# Reading a Nanobody Interface, One Replacement at a Time

## The target and its site

The target was a cyclophilin TM1367-like domain-containing protein from the TACK group of archaea; the sequence may be only one of its domains.

Target sequence: MPYRVELEFSGGVRAVCVLGDVDELEKLVEKSPFKSEANRWGEEIYFELPVKLGLKGERTLMEVGEVAYWPEGNSLCLFFGPTPMSKGDKPVAYSDVKPLGRVVEGLEKLGKVKDGEEITIRVMKT

The binder was a nanobody, a single antibody domain that usually meets its target through three loops, CDR1, CDR2 and CDR3. Residues of both chains are numbered sequentially.

Starting binder sequence: QVQLQESGGGLVQAGGSLRLSCAASGSVSSIAAMGWYRQAPGKQREFVAISKRKDLFYAGSVKGRFTISRDNAKNTVYLQMNSLEPEDTAVYYCNVDQDNEQYWGQGTQVTVSA

Modelled complex:
Amino acid sequence: MPYRVELEFSGGVRAVCVLGDVDELEKLVEKSPFKSEANRWGEEIYFELPVKLGLKGERTLMEVGEVAYWPEGNSLCLFFGPTPMSKGDKPVAYSDVKPLGRVVEGLEKLGKVKDGEEITIRVMKT
Amino acid sequence: QVQLQESGGGLVQAGGSLRLSCAASGSVSSIAAMGWYRQAPGKQREFVAISKRKDLFYAGSVKGRFTISRDNAKNTVYLQMNSLEPEDTAVYYCNVDQDNEQYWGQGTQVTVSA
């Protein structure tokens, strides 16, 4: 996996994501480190990015642990369970997202993250 | 503690409109999510609309017909329901999601006749 994203939430949670080789992600490396604010939407955390990636959404049905780009909100999304759109146990995005990779560390603690927590984000190519 | 009181439900003919209100007592943060779910007989409760900071979210079945709005000074959320259809018949529940705690109203009945 060519990109690593490290997330430090102000409430003490830490998470790590590994993302695929998507050229547009270099824009995030150039802005790293940056800060954002956590938004909860059911068992999803999303946060606005400091730059638009220009990626199109592909699907709304997600798996637990997936990380995706949400073009409509210019956000990175971490899915760890059902959202308000879900009809069952799988996460469902509000609108089409671009799947990018997965949470590889801290997934089980994401449920402790609250709305409005500051996030420090570090993005690096691996 | 947050307590929620819905109002504005009733019986309306198809094509008609209703406006639901939900007043919250207690302290509700301006960043908390406030919104509406509904439950028809024999069905699971489903998301209708949520107001969350600058984001507004709508279920596909109501998008373009329903409008959520929020008055933080009054701790009140509204649902304007236009072009109502018989399939919109349900008990509508107000919801507040704050600090990973969910608060629910007792519900208000909306009945849409053909």

Everything below, structures and outcomes alike, was computed from a model's own judgement of the interface; nothing was measured.

In the starting model, the site combined an aromatic patch (target Trp41, Tyr46, Trp70 and Tyr94) with acidic residues (target Glu37 and Asp115) and a loop containing target Pro84 and Met85. Binder CDR2 covered most of it. Phe57 sat on the aromatic patch, Lys52 and Arg53 faced the acids, and Ile50 and framework Phe47 rested against Pro84. In CDR1, Ile31 lay against Asp115; in CDR3, Asn100 hydrogen-bonded to target Arg40 and to the backbone of Gly111 and Val113. Each round started from the current lead, the best design so far.

## The CDR2 face

Round 1 introduced K52D+R53T+Y58M. Lys52 had packed on target Asn39 and Arg40, hydrogen-bonded to the Arg40 backbone and formed a salt bridge with Asp115. Arg53 had paired with Glu37, and the backbone of Tyr58 had bonded to Tyr94. The interaction between the target and this variant was predicted to suffer, so the lead stayed. The binder settled in a different pose, where none of the new residues held a steady contact. A likely factor was charge: Asp52 put a negative group where a positive one had faced an acid.

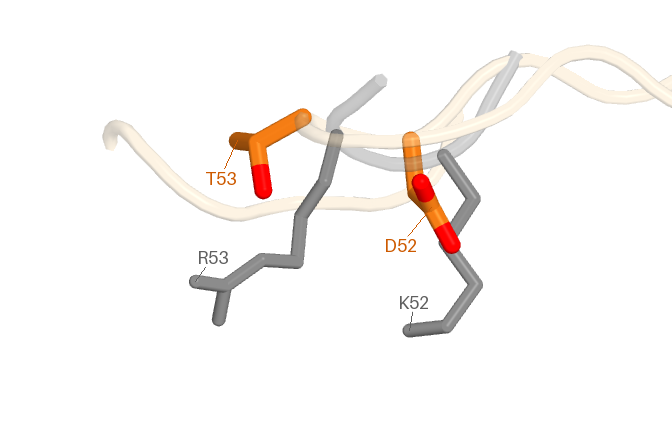
K52D and R53T, with the old binder laid onto the new pose: old side chains gray, new ones orange, and target residues blue where drawn, though none is close enough here. Dashes in these pictures mark polar contacts in a single prediction; the text goes by what most predictions agree on, which may be fewer bonds.

Round 2 introduced I50L+K52G+F57Y into the same lead. Ile50 had rested on target Pro84, Lys52 had made the contacts just described, and Phe57 had packed on Trp41, Tyr46, Trp70 and Tyr94. Predicted engagement of the target by the variant waned sharply, and the lead stayed. The model gave no pose it could trust, so the contacts cannot show which replacement mattered.

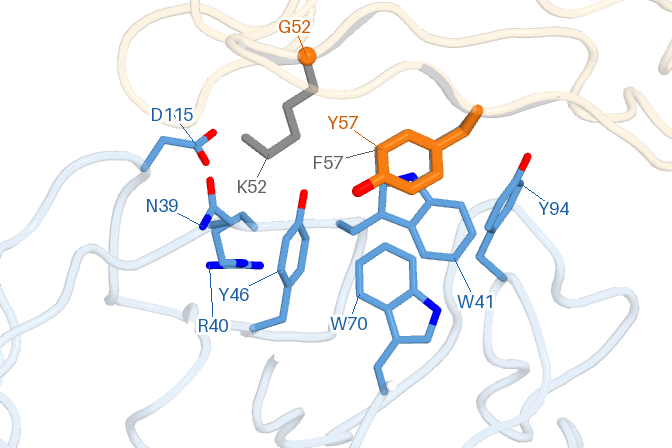
F57Y and K52G, laid onto the earlier design's pose, near target Asn39, Arg40, Trp41, Tyr46, Trp70, Tyr94 and Asp115.

Round 3 brought I50A+F57T+Y58L, touching the Pro84 contact, the aromatic patch and the residue whose backbone met Tyr94. The predicted outcome was a large loss of binding to the target, and nothing was carried forward. Again no reliable placement emerged. Ala50 and Thr57 are both smaller than the residues they replaced, so lost hydrophobic surface is a reasonable inference.

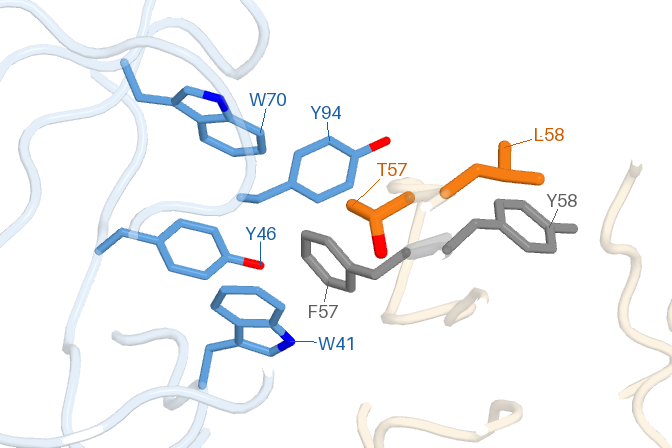
F57T and Y58L near target Trp41, Tyr46, Trp70 and Tyr94.

Round 4 paired I31T with F57Y. Ile31 had packed on target Asp115, and Phe57 on the aromatic patch. If we introduce this pair, what we should see, according to the model, is looser binding; the lead stayed. Thr31 made only slight contact with Asp115. Tyr57 still packed on Trp41 and Tyr94 and gained a hydrogen bond to Tyr46, but binder Asp55 lost its own bond to that residue. The new bond may therefore have replaced an old one rather than added to it.

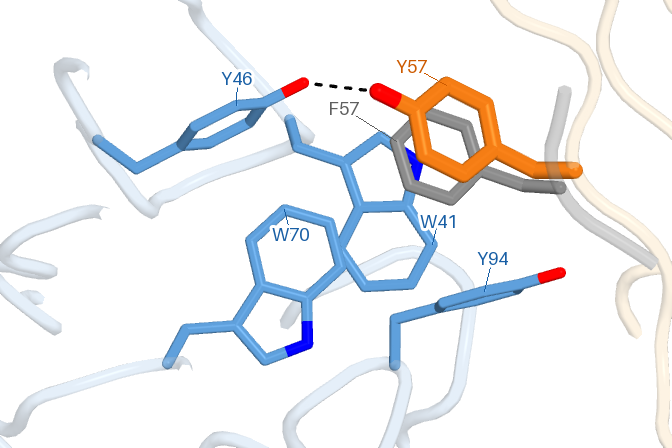
F57Y near target Trp41, Tyr46, Trp70 and Tyr94.

Round 5 combined R53K+L56S+F57H. Arg53 had paired with target Glu37, Leu56 had only grazed Tyr94, and Phe57 had covered the aromatic patch. It was binding to the target that was assessed, and the variant was predicted to bind much less strongly than the current lead, which stayed. The pose shifted, and none of the three new residues kept a steady contact. Histidine is smaller and more polar than phenylalanine, which probably suited the patch less well.

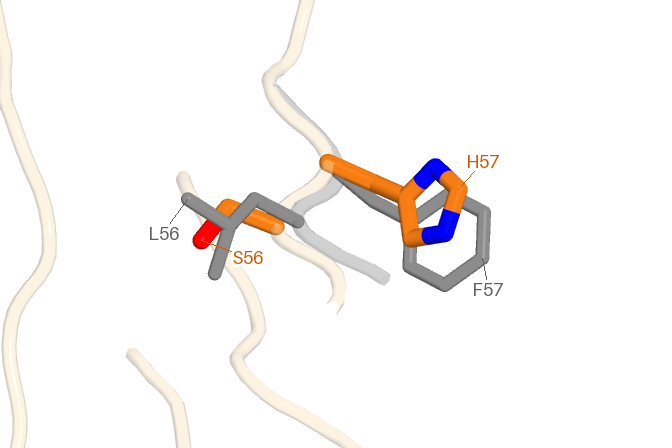
F57H and L56S, with the old binder laid onto the new pose; no target residue is close enough to be drawn.

Round 6 introduced I50W+R53K+L56R at three positions already described. The interaction between the target and this variant was predicted to suffer badly, and the lead was unchanged. Lys53 kept the salt bridge with Glu37, and Arg56 grazed Tyr94 as Leu56 had. Trp50, however, moved from Pro84 to Trp41, while Ile31 lost Asp115 and Lys52 lost Arg40. The bulk of tryptophan may have disturbed its neighbors, though the round does not isolate it.

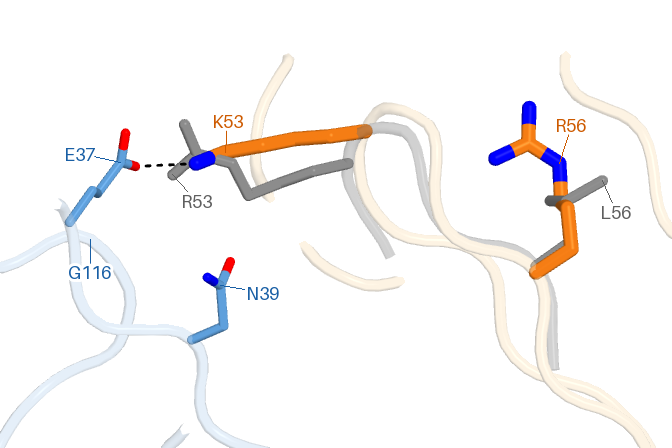
R53K and L56R near target Glu37, Asn39 and Gly116.

Round 7 introduced I50N+D55Y. Ile50 had packed on target Pro84, and Asp55 had hydrogen-bonded to Tyr46. Predicted engagement of the target by the variant intensified, and both replacements were carried forward in a new lead. Asn50 only brushed Trp41. Tyr55 packed on Tyr46, Trp70 and Gly73 and hydrogen-bonded to Glu48, while neighboring Lys54 formed a salt bridge with Glu48. The added aromatic contact is a plausible source of the gain, but the two replacements were not separated.

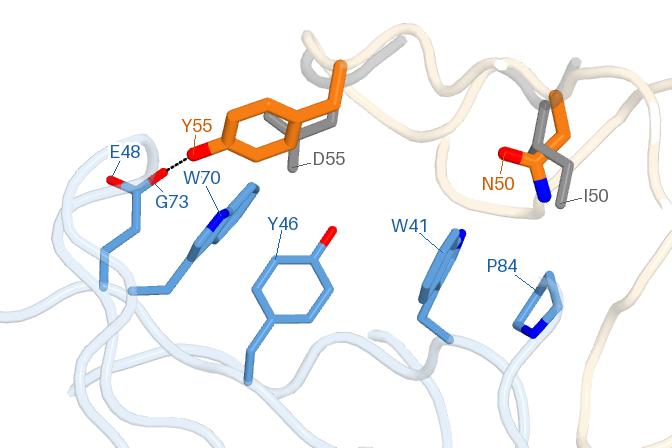
D55Y and I50N near target Trp41, Tyr46, Glu48, Trp70, Gly73 and Pro84.

## CDR3 alongside CDR2

Round 8 introduced N50I+D99L+N100S, returning position 50 to its starting residue. In the lead, Asn50 touched Trp41 lightly, Asp99 grazed Lys114, and Asn100 bonded to Arg40 and to the backbone of Gly111 and Val113. The predicted outcome was a large loss of binding to the target, so Asn50, Asp99 and Asn100 remained. Ile50 packed on Pro84 again, Leu99 stayed at the margin, and Ser100 kept only faint contact with Arg40 and Val113. These changes do not reveal which replacement was responsible.

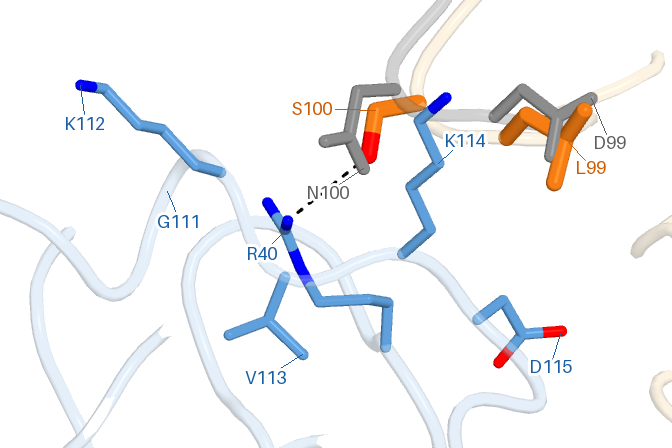
N100S and D99L near target Arg40, Gly111, Lys112, Val113, Lys114 and Asp115.

Round 9 introduced R53H+Y58M. Arg53 now packed on target Glu37 and Asn39, with a salt bridge to the first and a hydrogen bond to the second; Tyr58 made slight contact with Met85 and Tyr94. If we introduce this pair, what we should see is roughly steady binding, by the model's estimate, and the lead was kept. His53 lost its steady contacts, while the backbone of Met58 bonded to Tyr94. One change may have offset the other.

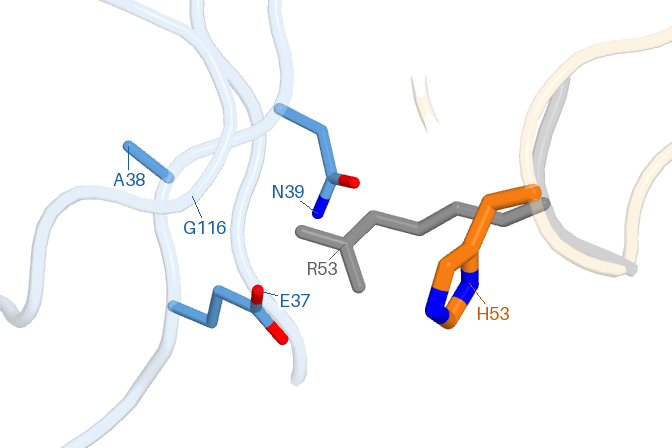
R53H near target Glu37, Ala38, Asn39 and Gly116.

Round 10 introduced Y55H+F57N. Tyr55 had held Tyr46, Trp70, Gly73 and Glu48, and Phe57 had packed on Trp41, Trp70 and Tyr94. Judged on binding to the target, the variant was predicted to bind much less strongly than the current lead, which remained in place. The pose changed, and neither new residue held the target steadily. Both are smaller and more polar than the residues they replaced, a poor match for an aromatic patch.

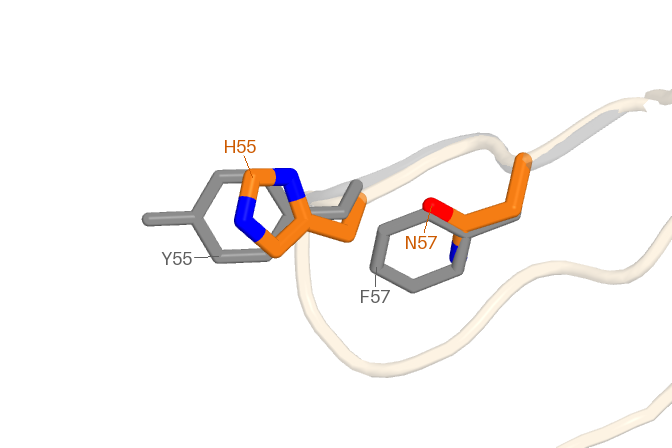
Y55H and F57N, with the old binder laid onto the new pose; no target residue is close enough to be drawn.

Round 11 introduced Y55T+F57A+D99Y, altering the same aromatic pair and the CDR3 residue near Lys114. The interaction between the target and this variant was predicted to suffer badly; the lead stayed. The model found no dependable pose. The loss of two aromatic side chains is the likeliest reason, although D99Y came with it.

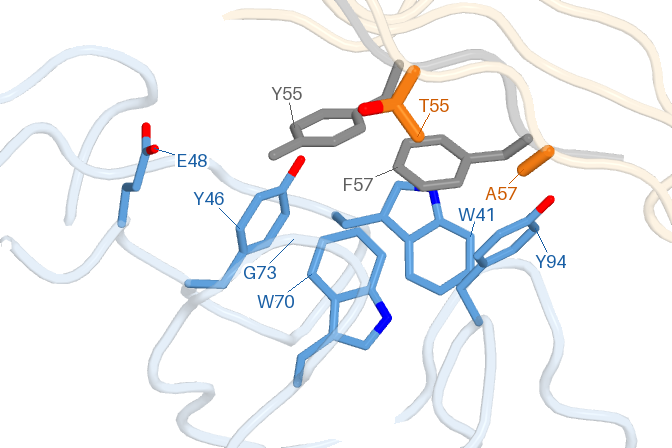
Y55T and F57A near target Trp41, Tyr46, Glu48, Trp70, Gly73 and Tyr94.

## CDR1 and the charged edge

Round 12 introduced V28I+K52T. Val28, in CDR1, had no steady contact, while Lys52 still held Asn39, Arg40 and Asp115. Predicted engagement of the target by the variant intensified, and both replacements joined the lead. Ile28 still touched nothing steadily, and Thr52 only brushed Trp41. Arg53 now packed on Asp115 and formed a salt bridge with it, even as Ile31 let go of that residue and Tyr55 lost Glu48 and Gly73. Arg53 may have taken over the charge pairing that Lys52 gave up.

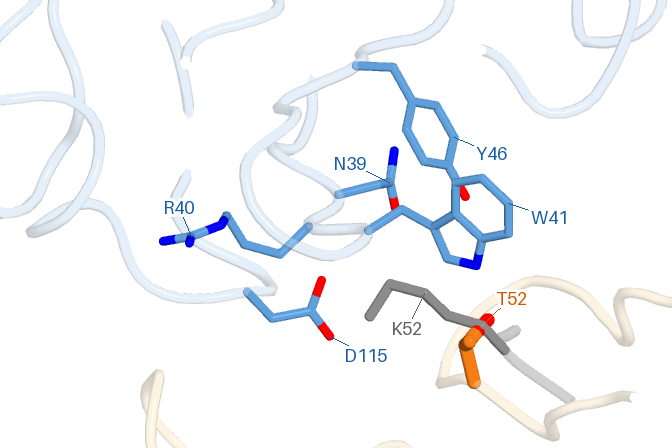
K52T near target Asn39, Arg40, Trp41, Tyr46 and Asp115.

Round 13 introduced R53N+K54T+D99Y. Arg53 had paired with both Glu37 and Asp115, and had hydrogen-bonded to Asn39 and the Ala38 backbone; Lys54 had paired with Glu48. The predicted outcome was a large loss of binding to the target, and the lead stayed. No trustworthy pose was returned. Asn53 and Thr54 removed two positive charges facing acids, a plausible cause that D99Y leaves unproven.

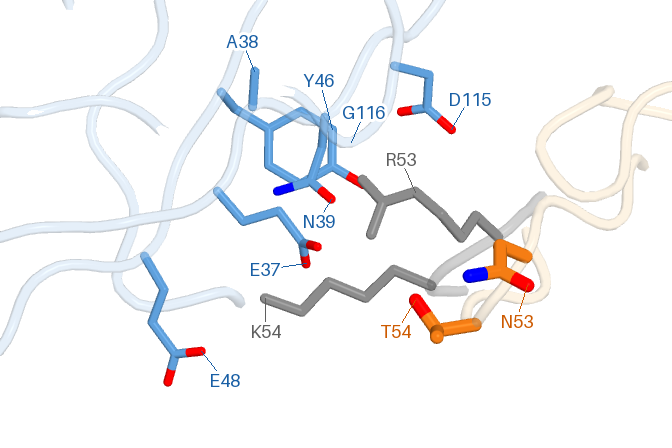
R53N and K54T, laid onto the earlier design's pose, near target Glu37, Ala38, Asn39, Tyr46, Glu48, Asp115 and Gly116.

Round 14 introduced N50I+K54R+N100T. Asn50 had brushed Trp41 and Pro84, Lys54 had paired with Glu48, and Asn100 had bonded to Arg40 and the Gly111 backbone. If we introduce these, what we should see is much looser binding, the model predicted; the lead stayed. Arg54 preserved the salt bridge, Ile50 packed on Pro84, and Thr100 kept only light contacts. Framework Phe47 lost Trp41. The surviving salt bridge makes lost charge an unlikely explanation, but the contacts go no further.

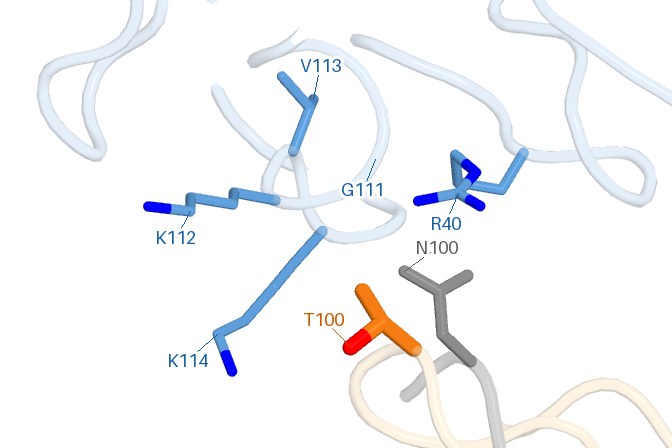
N100T near target Arg40, Gly111, Lys112, Val113 and Lys114.

Round 15 introduced S30N+N100G+E101K. Ser30 and Glu101 had no steady contacts, whereas Asn100 still had its hydrogen bonds. Assessed for binding to the target, the variant was predicted to bind more strongly than the current lead, and all three replacements were carried forward. Asn30 hydrogen-bonded to the Asp115 backbone, Ala32 packed on Asp115, and framework Gln44 packed on Lys87. Gly100 barely met Arg40, and Lys101 touched nothing steadily. The polar side chain of Asn30 offers the clearest new contact, but its share of the gain is unknown.

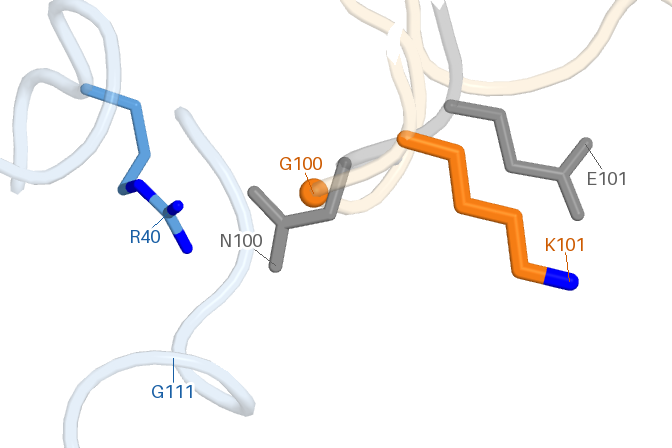
N100G and E101K near target Arg40 and Gly111.

## The aromatic patch

Round 16 introduced Y55L+F57Y+Y58W. Tyr55 had packed on Tyr46 and Trp70, Phe57 on Trp41, Trp70 and Tyr94, and the Tyr58 backbone had bonded to Tyr94. The interaction between the target and this variant was predicted to suffer badly, and the lead stood. Leu55 kept Trp70 but lost Tyr46; Tyr57 bonded to Tyr46 but lost Trp70; Trp58 kept the backbone bond. Lys54 switched from Glu48 to Glu37, and Arg53 no longer packed on Glu37. Leucine's lack of an aromatic ring may have contributed.

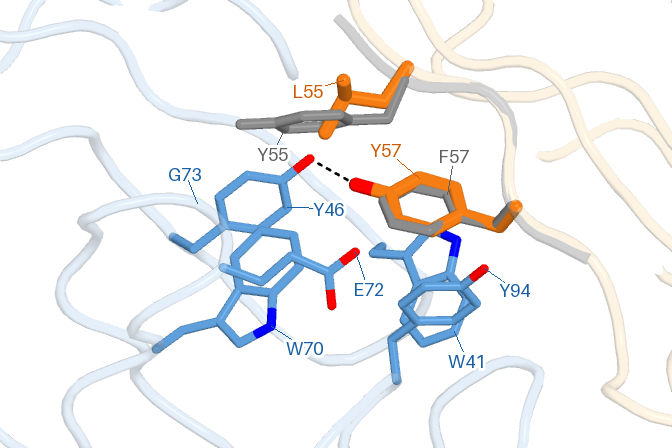
F57Y and Y55L near target Trp41, Tyr46, Trp70, Glu72, Gly73 and Tyr94.

The lead from round 15 was therefore the overall best, predicted to bind far better than the starting design. It carried V28I+S30N+I50N+K52T+D55Y+N100G+E101K.

Final binder sequence: QVQLQESGGGLVQAGGSLRLSCAASGSISNIAAMGWYRQAPGKQREFVANSTRKYLFYAGSVKGRFTISRDNAKNTVYLQMNSLEPEDTAVYYCNVDQDGKQYWGQGTQVTVSA

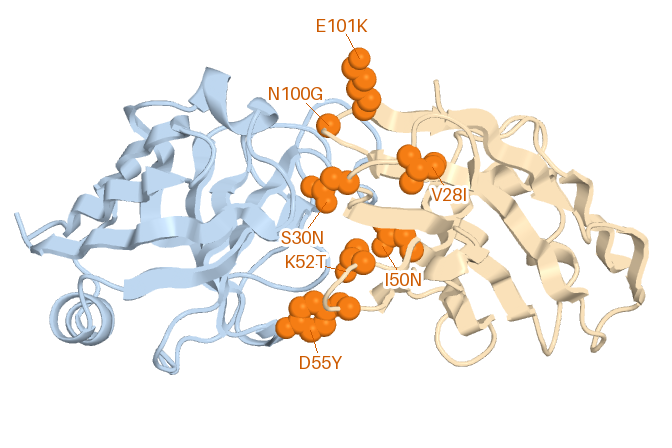
The whole final complex, with the target pale blue, the binder pale orange, and the side chains that differ from the start shown as orange spheres.

## What this target wants from a binder

The predictions favor aromatic side chains at binder positions 55 and 57, against target Tyr46, Trp70, Trp41 and Tyr94. Phenylalanine was the best residue seen at 57: tyrosine, histidine, threonine, asparagine and alanine all appeared in weaker variants, though always with other replacements.

They also favor positive charge at 53 and 54, facing Glu37, Asp115 and Glu48. The support is qualified: R53H was tolerated in one pairing while Lys52 was present, and variants that kept these salt bridges still lost. At 52, threonine was accepted alongside V28I, while aspartate, which reverses the charge, is best avoided.

Asparagine is favored at 50, since both variants that restored isoleucine fell well behind, and at 30, where it reaches the Asp115 backbone. Position 58 contributes mainly through its backbone. Asn100's hydrogen bonds looked dispensable, as glycine there belonged to a winning set. Asp99 is safest left alone, because every variant that changed it lost, albeit in company. The framework helps too: Phe47 packs on Trp41, Pro84 and Met85, and Glu46 pairs with Lys87.

The broadest caution is against small or polar substitutes on the aromatic patch, and against judging a replacement by one surviving contact.